User: The target is a bacterial UDP-glucose/GDP-mannose dehydrogenase C-terminal domain-containing protein.

Target sequence: MKFNLCEGSCSLVYGCRIPWFVAEQTMKRLSELARPVNDLKVAVLGLTFKENVPDLRNSRVPDIIHELREYGVQVLVHDPIAQPEEAVEEYGIHLSKWGDLKDIDGIIVAVAHRGYAEMGLQKLLKPLRSQRDGVVIDVKCLLDQAKLPKTLKYWRL

Starting minibinder: DSEASRFRYRGLDRVWQRILRDVRHARSHHDPERLFDALRKLRLTLQIMQKQMPPDDPLLQRAIRQYREVV

Here is the predicted structure of the unmutated complex.
């Protein structure tokens, strides 16, 4: 397995093995929560190929989503720019509205859309069931770990 | 209670059985790339089951035996 962290390239496009590595890091942390993984919900933020464009072609985020679902985790997907019909046609993925993200056990920032960057940490974490016991996977290094509640399990690429 | 445990972990067990079939399928078709990926997923899934289930859980014990049979 080649983990392509690439010194100084964590904000770049996903490498060929990055999606399943992200899912692995997510599952390791989710499995440490005090509830069965089949009862856990993950919100994946972003579906497009890159930030601030609606293009779904060549996105690797669907690979993360499908991998997590294989383990039995409930995955909700949000993207403020992607066309819901295209997400279904291209990947069989149904987009959730922000307000439908509730009782989330893990948040994955898969694409650093401006909308997420401008939301502020408090609003971004609001979907979590509990800030005392949750997982944050910051693939695009959008978040400042020093500002996160110390109780959250944090990982970045 | 083994009945309650079996229901609680039924999804993870279903994923385990699917990945186990993937390992066996990749072997029978001599597909080393698919075999490597399936074995990696199987090992990760076993680790998750070990964190989630009591050590004496019947589903876990079966998964451990099945893992030994394919590695």

Reply: Every structure and outcome here is a computed prediction, and none is a laboratory measurement.

User: The first round swaps binder Gly11 to Ile. What happens?

Reply: Predicted binding is sharply reduced. Gly11, in the binder's first helix, only grazes target Asn38, and with Ile there the binder has no reliable placement. A branched side chain may need more room than this spot offers. The starting design remains the running best.

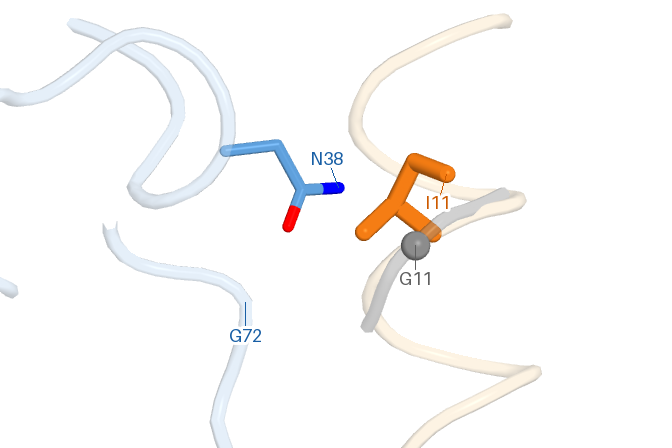
Gly11 to Ile on the earlier pose near target Asn38 and Gly72, with the old residue gray, the new one orange and target residues blue. Throughout, dashed lines are the polar contacts of just the one model drawn; the discussion ignores those that don't recur across predictions.

User: What about binder Lys51 to Ala?

Reply: Predicted binding is essentially unchanged, so the swap is not kept. Lys51, in the second helix, forms a salt bridge with target Glu32, whereas Ala just brushes target Ser31. That bridge seems to contribute little, as is common for charge pairs exposed to water.

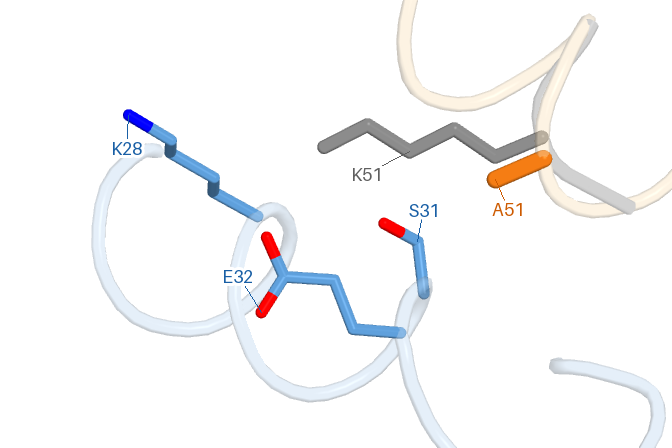
Lys51 to Ala beside target Lys28, Ser31 and Glu32.

User: And binder Lys41 to Asp?

Reply: This variant is expected to be a much weaker binder and is dropped. From the second helix, Lys41 makes salt bridges with target Glu67 and Glu70. With Asp, no dependable pose emerges, probably because a negative charge now faces those acidic residues, turning attraction into repulsion.

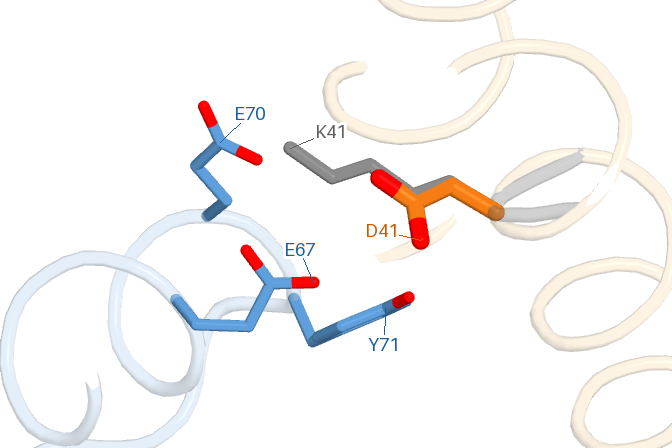
Lys41 to Asp, laid onto the earlier pose, with target Glu67, Glu70 and Tyr71.

User: How does the binder fare with Arg8 to Trp and Ile48 to Tyr together?

Reply: The modelled interface deteriorates badly, and neither swap stays. Arg8 in the first helix rests against target Pro36, while Ile48 in the second nestles against target Met27, Ser31 and Tyr71. The variant cannot be placed with confidence. Bulky rings may crowd these sites, though either swap could be responsible.

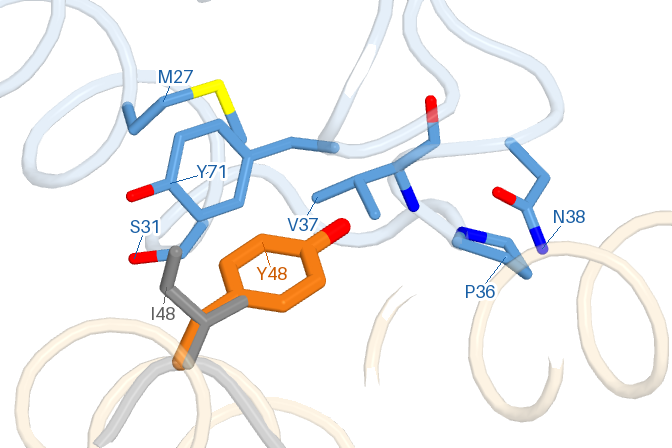
Ile48 to Tyr on the earlier pose, among target residues including Met27, Ser31, Val37 and Tyr71.

User: What does binder Lys41 to Phe do?

Reply: It gives a poorer predicted binder, so Lys stays. The salt bridges to target Glu67 and Glu70 disappear, the pose shifts, and Phe lies against target Glu24. The ring's new packing apparently fails to make up for the lost charge pairing.

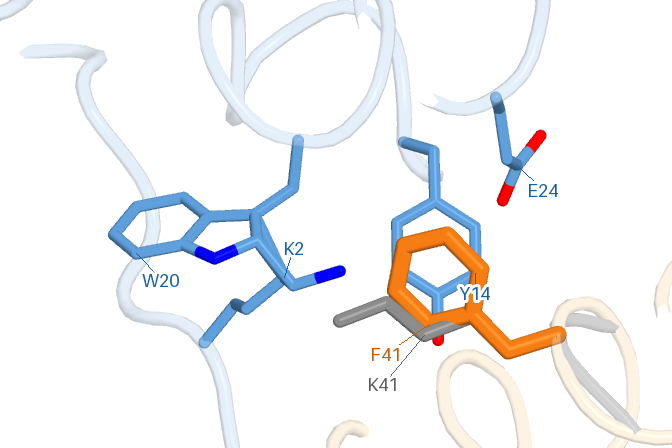
Lys41 to Phe, with the old binder laid onto the new pose, near target Tyr14, Trp20 and Glu24.

User: This round pairs Val15 to Arg with Gln52 to Met in the binder. What follows?

Reply: Predicted binding is reduced, and the running best stands. Val15, in the first helix, packs against target Glu70 and Tyr71; Arg keeps the Tyr71 packing, hydrogen bonds to it and pairs with target Glu67. Gln52, in the second helix, hydrogen bonds to the target backbone at Ser31, Arg35 and Val37, whereas Met only packs against target Met27, Ser31 and Val37.

The pose also moves: binder Asp37 pairs with target Arg17, binder Lys41 meets target Trp20, and binder Ile48 leaves target Ser31. Losing the backbone bonds may outweigh the gains, but the two swaps cannot be separated.

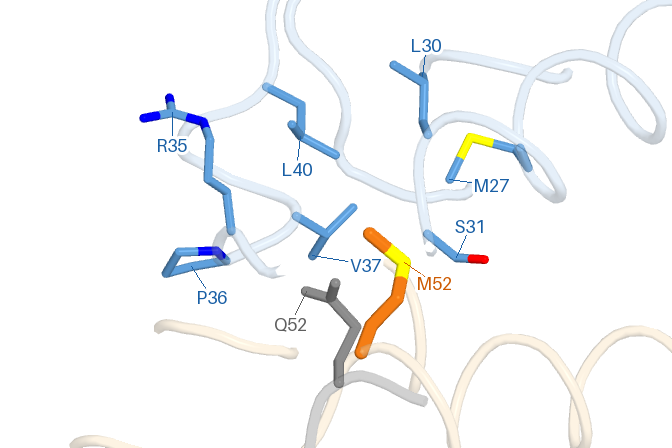
Gln52 to Met with target residues including Met27, Ser31, Arg35 and Val37.

User: What comes of binder Leu44 to Asp?

Reply: The result is a far poorer predicted binder and is set aside. Leu44, in the second helix, sits against target Glu24, Lys28 and Tyr71, and Asp leaves the binder without a convincing pose. Although two of those neighbors are charged, their carbon stems and the tyrosine ring probably offer a greasy seat that suits a short acid poorly.

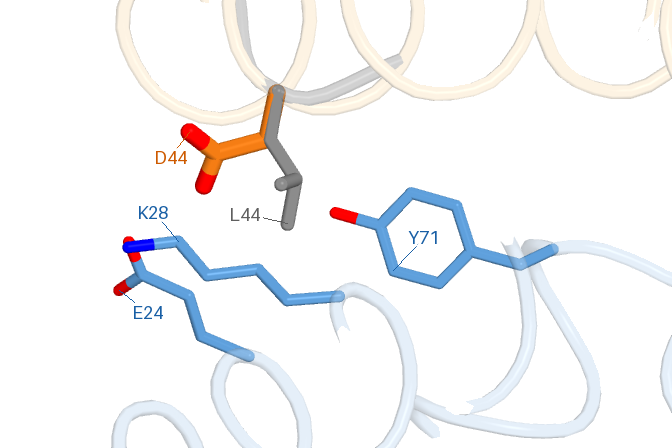
Leu44 to Asp, overlaid on the earlier pose, with target Glu24, Lys28 and Tyr71.

User: And binder Leu44 to Arg?

Reply: Predicted binding is again greatly reduced, leaving the running best as it is. Arg might in principle pair with target Glu24, but no trustworthy arrangement replaces the Leu packing. With both charges faring badly, the position appears to prefer a nonpolar side chain.

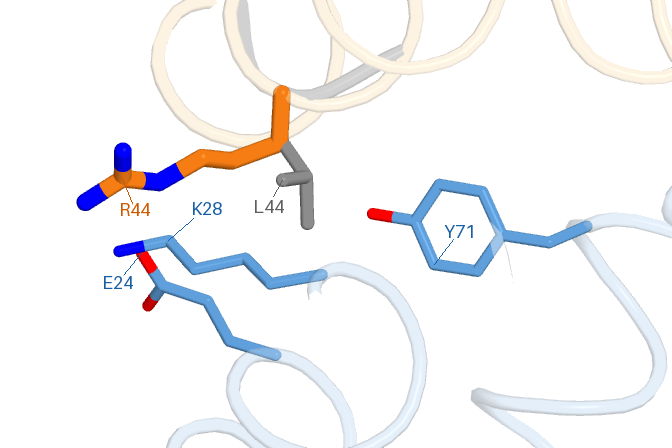
Leu44 to Arg on the earlier pose, beside target Glu24, Lys28 and Tyr71.

User: What about binder Asp1 to Asn together with Leu44 to Ile?

Reply: The modelled interface improves greatly, and this becomes the running best. Position 1, in a loop at the binder's tip, has no lasting target contact before or after. Ile44 packs against target Lys28, where Leu also reaches target Glu24 and Tyr71, so the contacts do not explain the gain. Ile keeps the site nonpolar with a different shape, but neither swap can be credited alone.

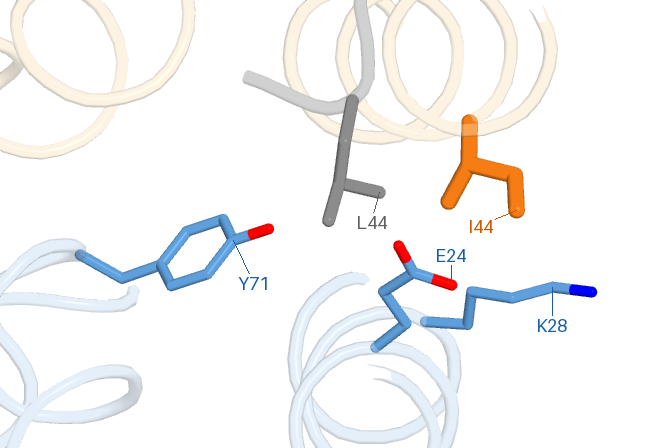
Leu44 to Ile with target Glu24, Lys28 and Tyr71.

User: Starting from that design, what does binder Gln52 to Ile do?

Reply: A much weaker binder is expected, so Gln is retained. Gln52 hydrogen bonds to the target backbone at Ser31, Arg35 and Val37 and also leans on target Pro36. With Ile, the placement becomes uncertain. Like Met earlier, Ile lacks the side-chain amide, which suggests that this stretch of target backbone needs a polar partner.

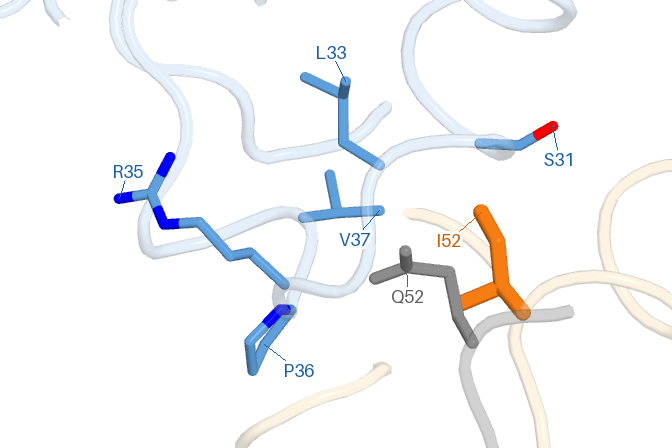
Gln52 to Ile near target Ser31, Leu33, Arg35, Pro36 and Val37.

User: How about Gly11 to Lys plus Val15 to His in the binder?

Reply: Predicted binding is heavily reduced, and both are discarded. Gly11 now skims target Glu70, Tyr71 and Gly72, while Lys presses against Gly72. His15 preserves Val's packing against target Glu70 and Tyr71 and adds a hydrogen bond to the Glu70 backbone.

Nearby, binder Leu12 loses its packing against target Val37 and Tyr71, and binder Arg14 loses its bond to the target Glu70 backbone. New contacts, including binder Tyr9 with target Pro36 and binder Lys41 with target Glu67, evidently do not compensate. Crowding at position 11 would fit the first round, though His15 may also contribute.

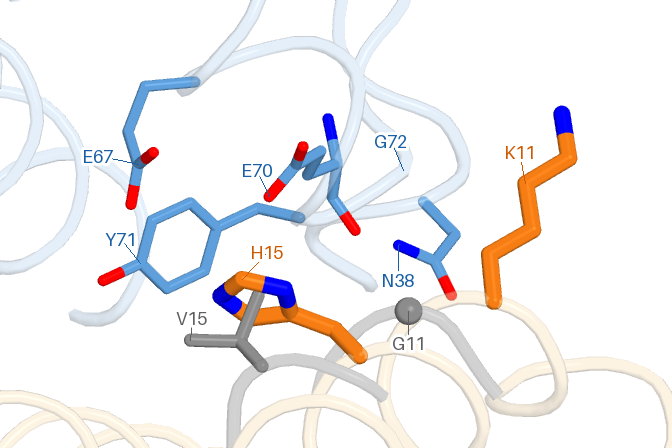
Gly11 to Lys and Val15 to His with target Asn38, Glu67, Glu70, Tyr71 and Gly72.

User: What happens with binder Ile48 to Val?

Reply: This is a better predicted binder and the new running best. The smaller Val keeps target Met27 and Ser31 as neighbors and trades target Lys28 for Val37. As the pose shifts, binder Arg8 and Arg18 hydrogen bond to the target backbone at Ala34 and Glu70, respectively, and binder Leu12 gains a backbone hydrogen bond to target Asn38. Binder Leu12 parts from target Tyr71, and binder Arg14 from target Glu70. Trimming one carbon may let the helices settle more comfortably.

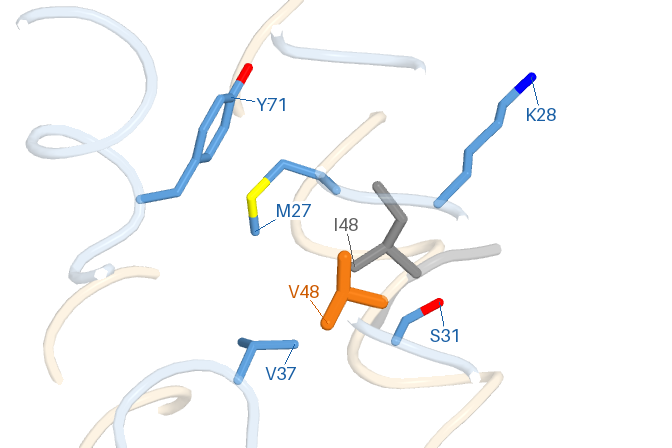
Ile48 to Val among target Met27, Lys28, Ser31, Val37 and Tyr71.

User: And binder Phe36 to Trp?

Reply: The modelled interface holds about steady, and the swap is not carried forward. Phe36, in the second helix, has only a glancing contact with target Arg17, and Trp makes no consistent contact. The position seems too peripheral for a larger ring to matter.

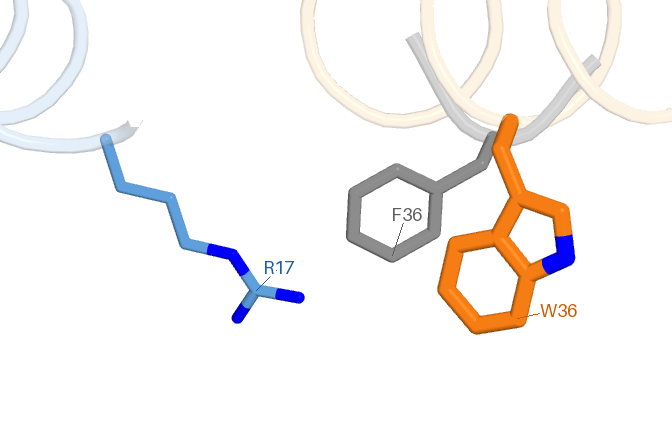
Phe36 to Trp with target Arg17.

User: What if binder Arg40 to Glu comes with Lys41 to Gln?

Reply: That makes a much poorer predicted binder, so neither is adopted. Arg40, in the second helix, lies against target Trp20 and pairs with target Glu67. Lys41 bridges to target Glu67 and Glu70 and touches target Tyr71. The variant finds no reliable pose, plausibly because it removes two positive charges and adds a negative one beside an acidic patch. Each swap's share is unknown.

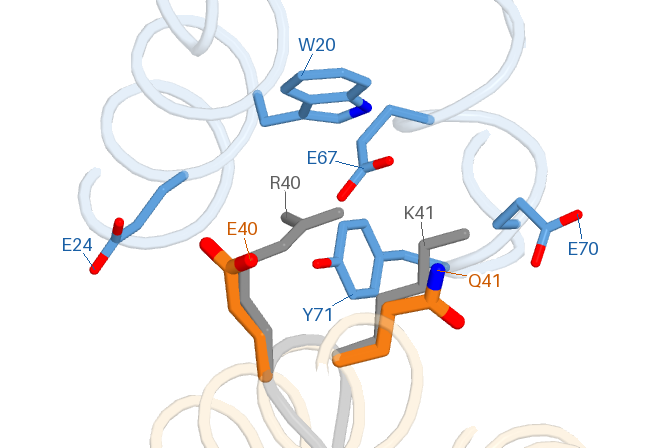
Arg40 to Glu and Lys41 to Gln on the earlier pose, near target Trp20, Glu67, Glu70 and Tyr71.

User: How does binder Leu12 to His turn out?

Reply: It is expected to be a stronger binder and takes over as the running best. This first-helix residue keeps its backbone hydrogen bond to target Asn38, while its packing moves from target Val37 to Pro36. Elsewhere, binder Ile44 loses a contact with target Met27. Flat rings often sit well against proline, which may explain why His suits this target loop.

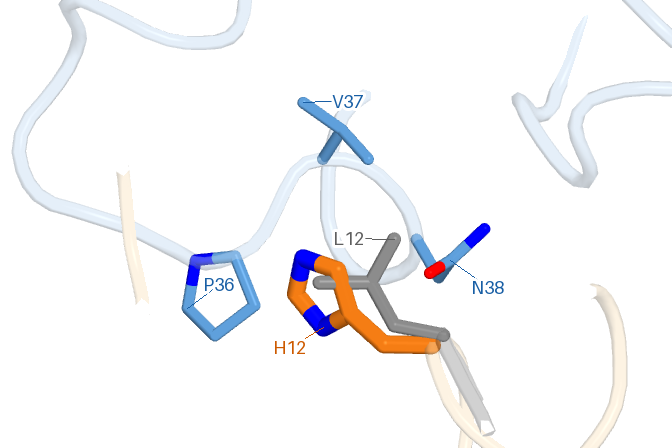
Leu12 to His beside target Pro36, Val37 and Asn38.

User: What about binder Arg40 to Tyr?

Reply: The modelled interface deteriorates severely, and Arg stays. Arg combines packing against target Trp20 with a salt bridge to target Glu67, while the Tyr variant has no credible placement. A ring could conceivably pack against tryptophan, but it lacks the positive charge this site seems to favor.

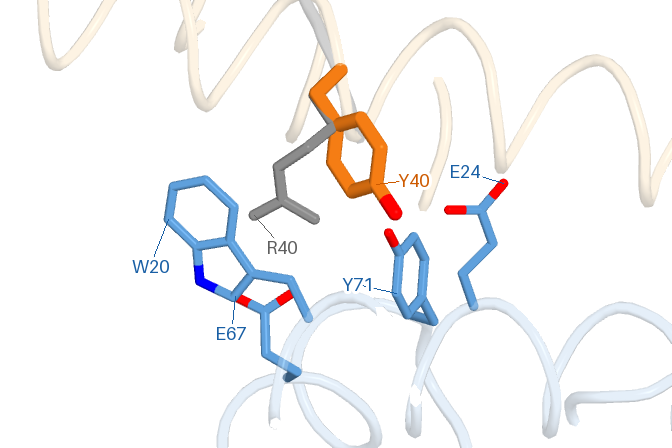
Arg40 to Tyr, laid onto the earlier pose, with target Trp20, Glu24, Glu67 and Tyr71.

User: And binder Arg40 to Lys?

Reply: Predicted binding is reduced, so the running best holds. Lys scarcely reaches target Trp20 and loses the bridge to target Glu67. Binder Asp37 gains a salt bridge with target Arg17 and escapes the like charge of target Glu67, but that does not offset the loss. Charge alone appears insufficient, and Arg's reach and flat guanidinium group probably matter too.

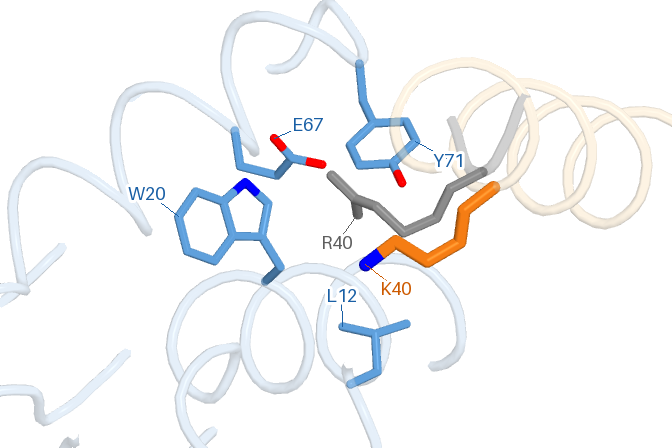
Arg40 to Lys near target Trp20, Glu67 and Tyr71.

User: What do binder Lys41 to Leu and Arg43 to His do together?

Reply: The variant is expected to be a far weaker binder and is not kept. Lys41 pairs with target Glu67 and Glu70 and packs against target Glu70 and Tyr71, while Arg43, on the same helix, merely grazes target Glu24. After the swaps, the pose is unresolved. Losing Lys41 is the likelier cause given the earlier single swaps there, although His43 is never examined alone.

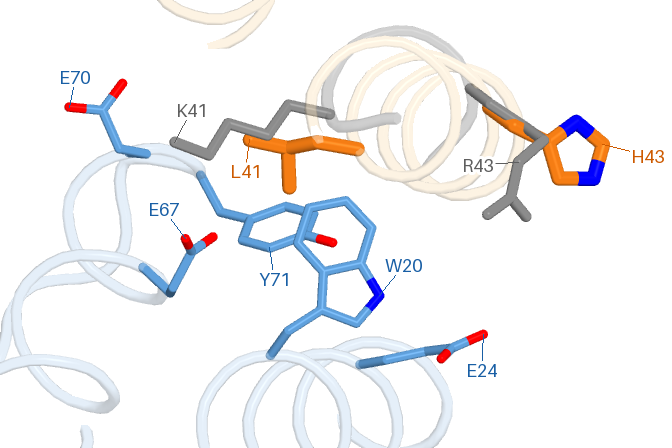
Lys41 to Leu and Arg43 to His on the earlier pose, with target Glu24, Glu67, Glu70 and Tyr71.

User: Which design comes out best overall?

Reply: The one carrying Asp1 to Asn, Leu12 to His, Leu44 to Ile and Ile48 to Val. It is a far better predicted binder than the start, with a confidently modelled interface.

Final sequence: NSEASRFRYRGHDRVWQRILRDVRHARSHHDPERLFDALRKLRITLQVMQKQMPPDDPLLQRAIRQYREVV

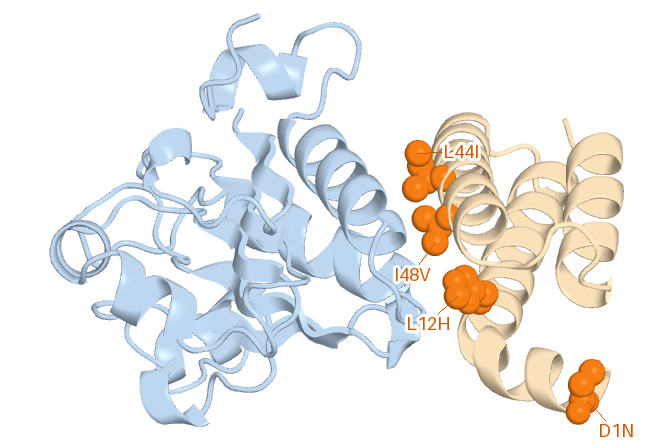
The whole final complex, with the target pale blue, the binder pale orange and side chains that differ from the start as orange spheres.

User: What does this target want from a binder?

Reply: The predictions favor positive side chains facing target Glu67 and Glu70: Lys at binder position 41, and Arg at 40, where it also lies against target Trp20. Further along that helix, they favor compact nonpolar residues, with binder Ile44 against target Glu24 and Tyr71, and binder Val48 against target Met27, Ser31 and Val37. Binder Gln52 supplies an amide for the target backbone at Ser31, Leu33, Arg35 and Val37.

On the binder's first helix, the favored design gathers Arg8, Tyr9 and His12 around target Pro36, rests Val15 on target Tyr71 and bonds Arg18 to the target Glu70 backbone. Binder position 11 seems best left as Gly, while 36 and 51 tolerate the swaps tried.

In the binder, the predictions argue against replacing Arg40 or Lys41, putting a charge at 44 or making 52 nonpolar. A large ring at 48 is also suspect, though that evidence comes only from a paired swap.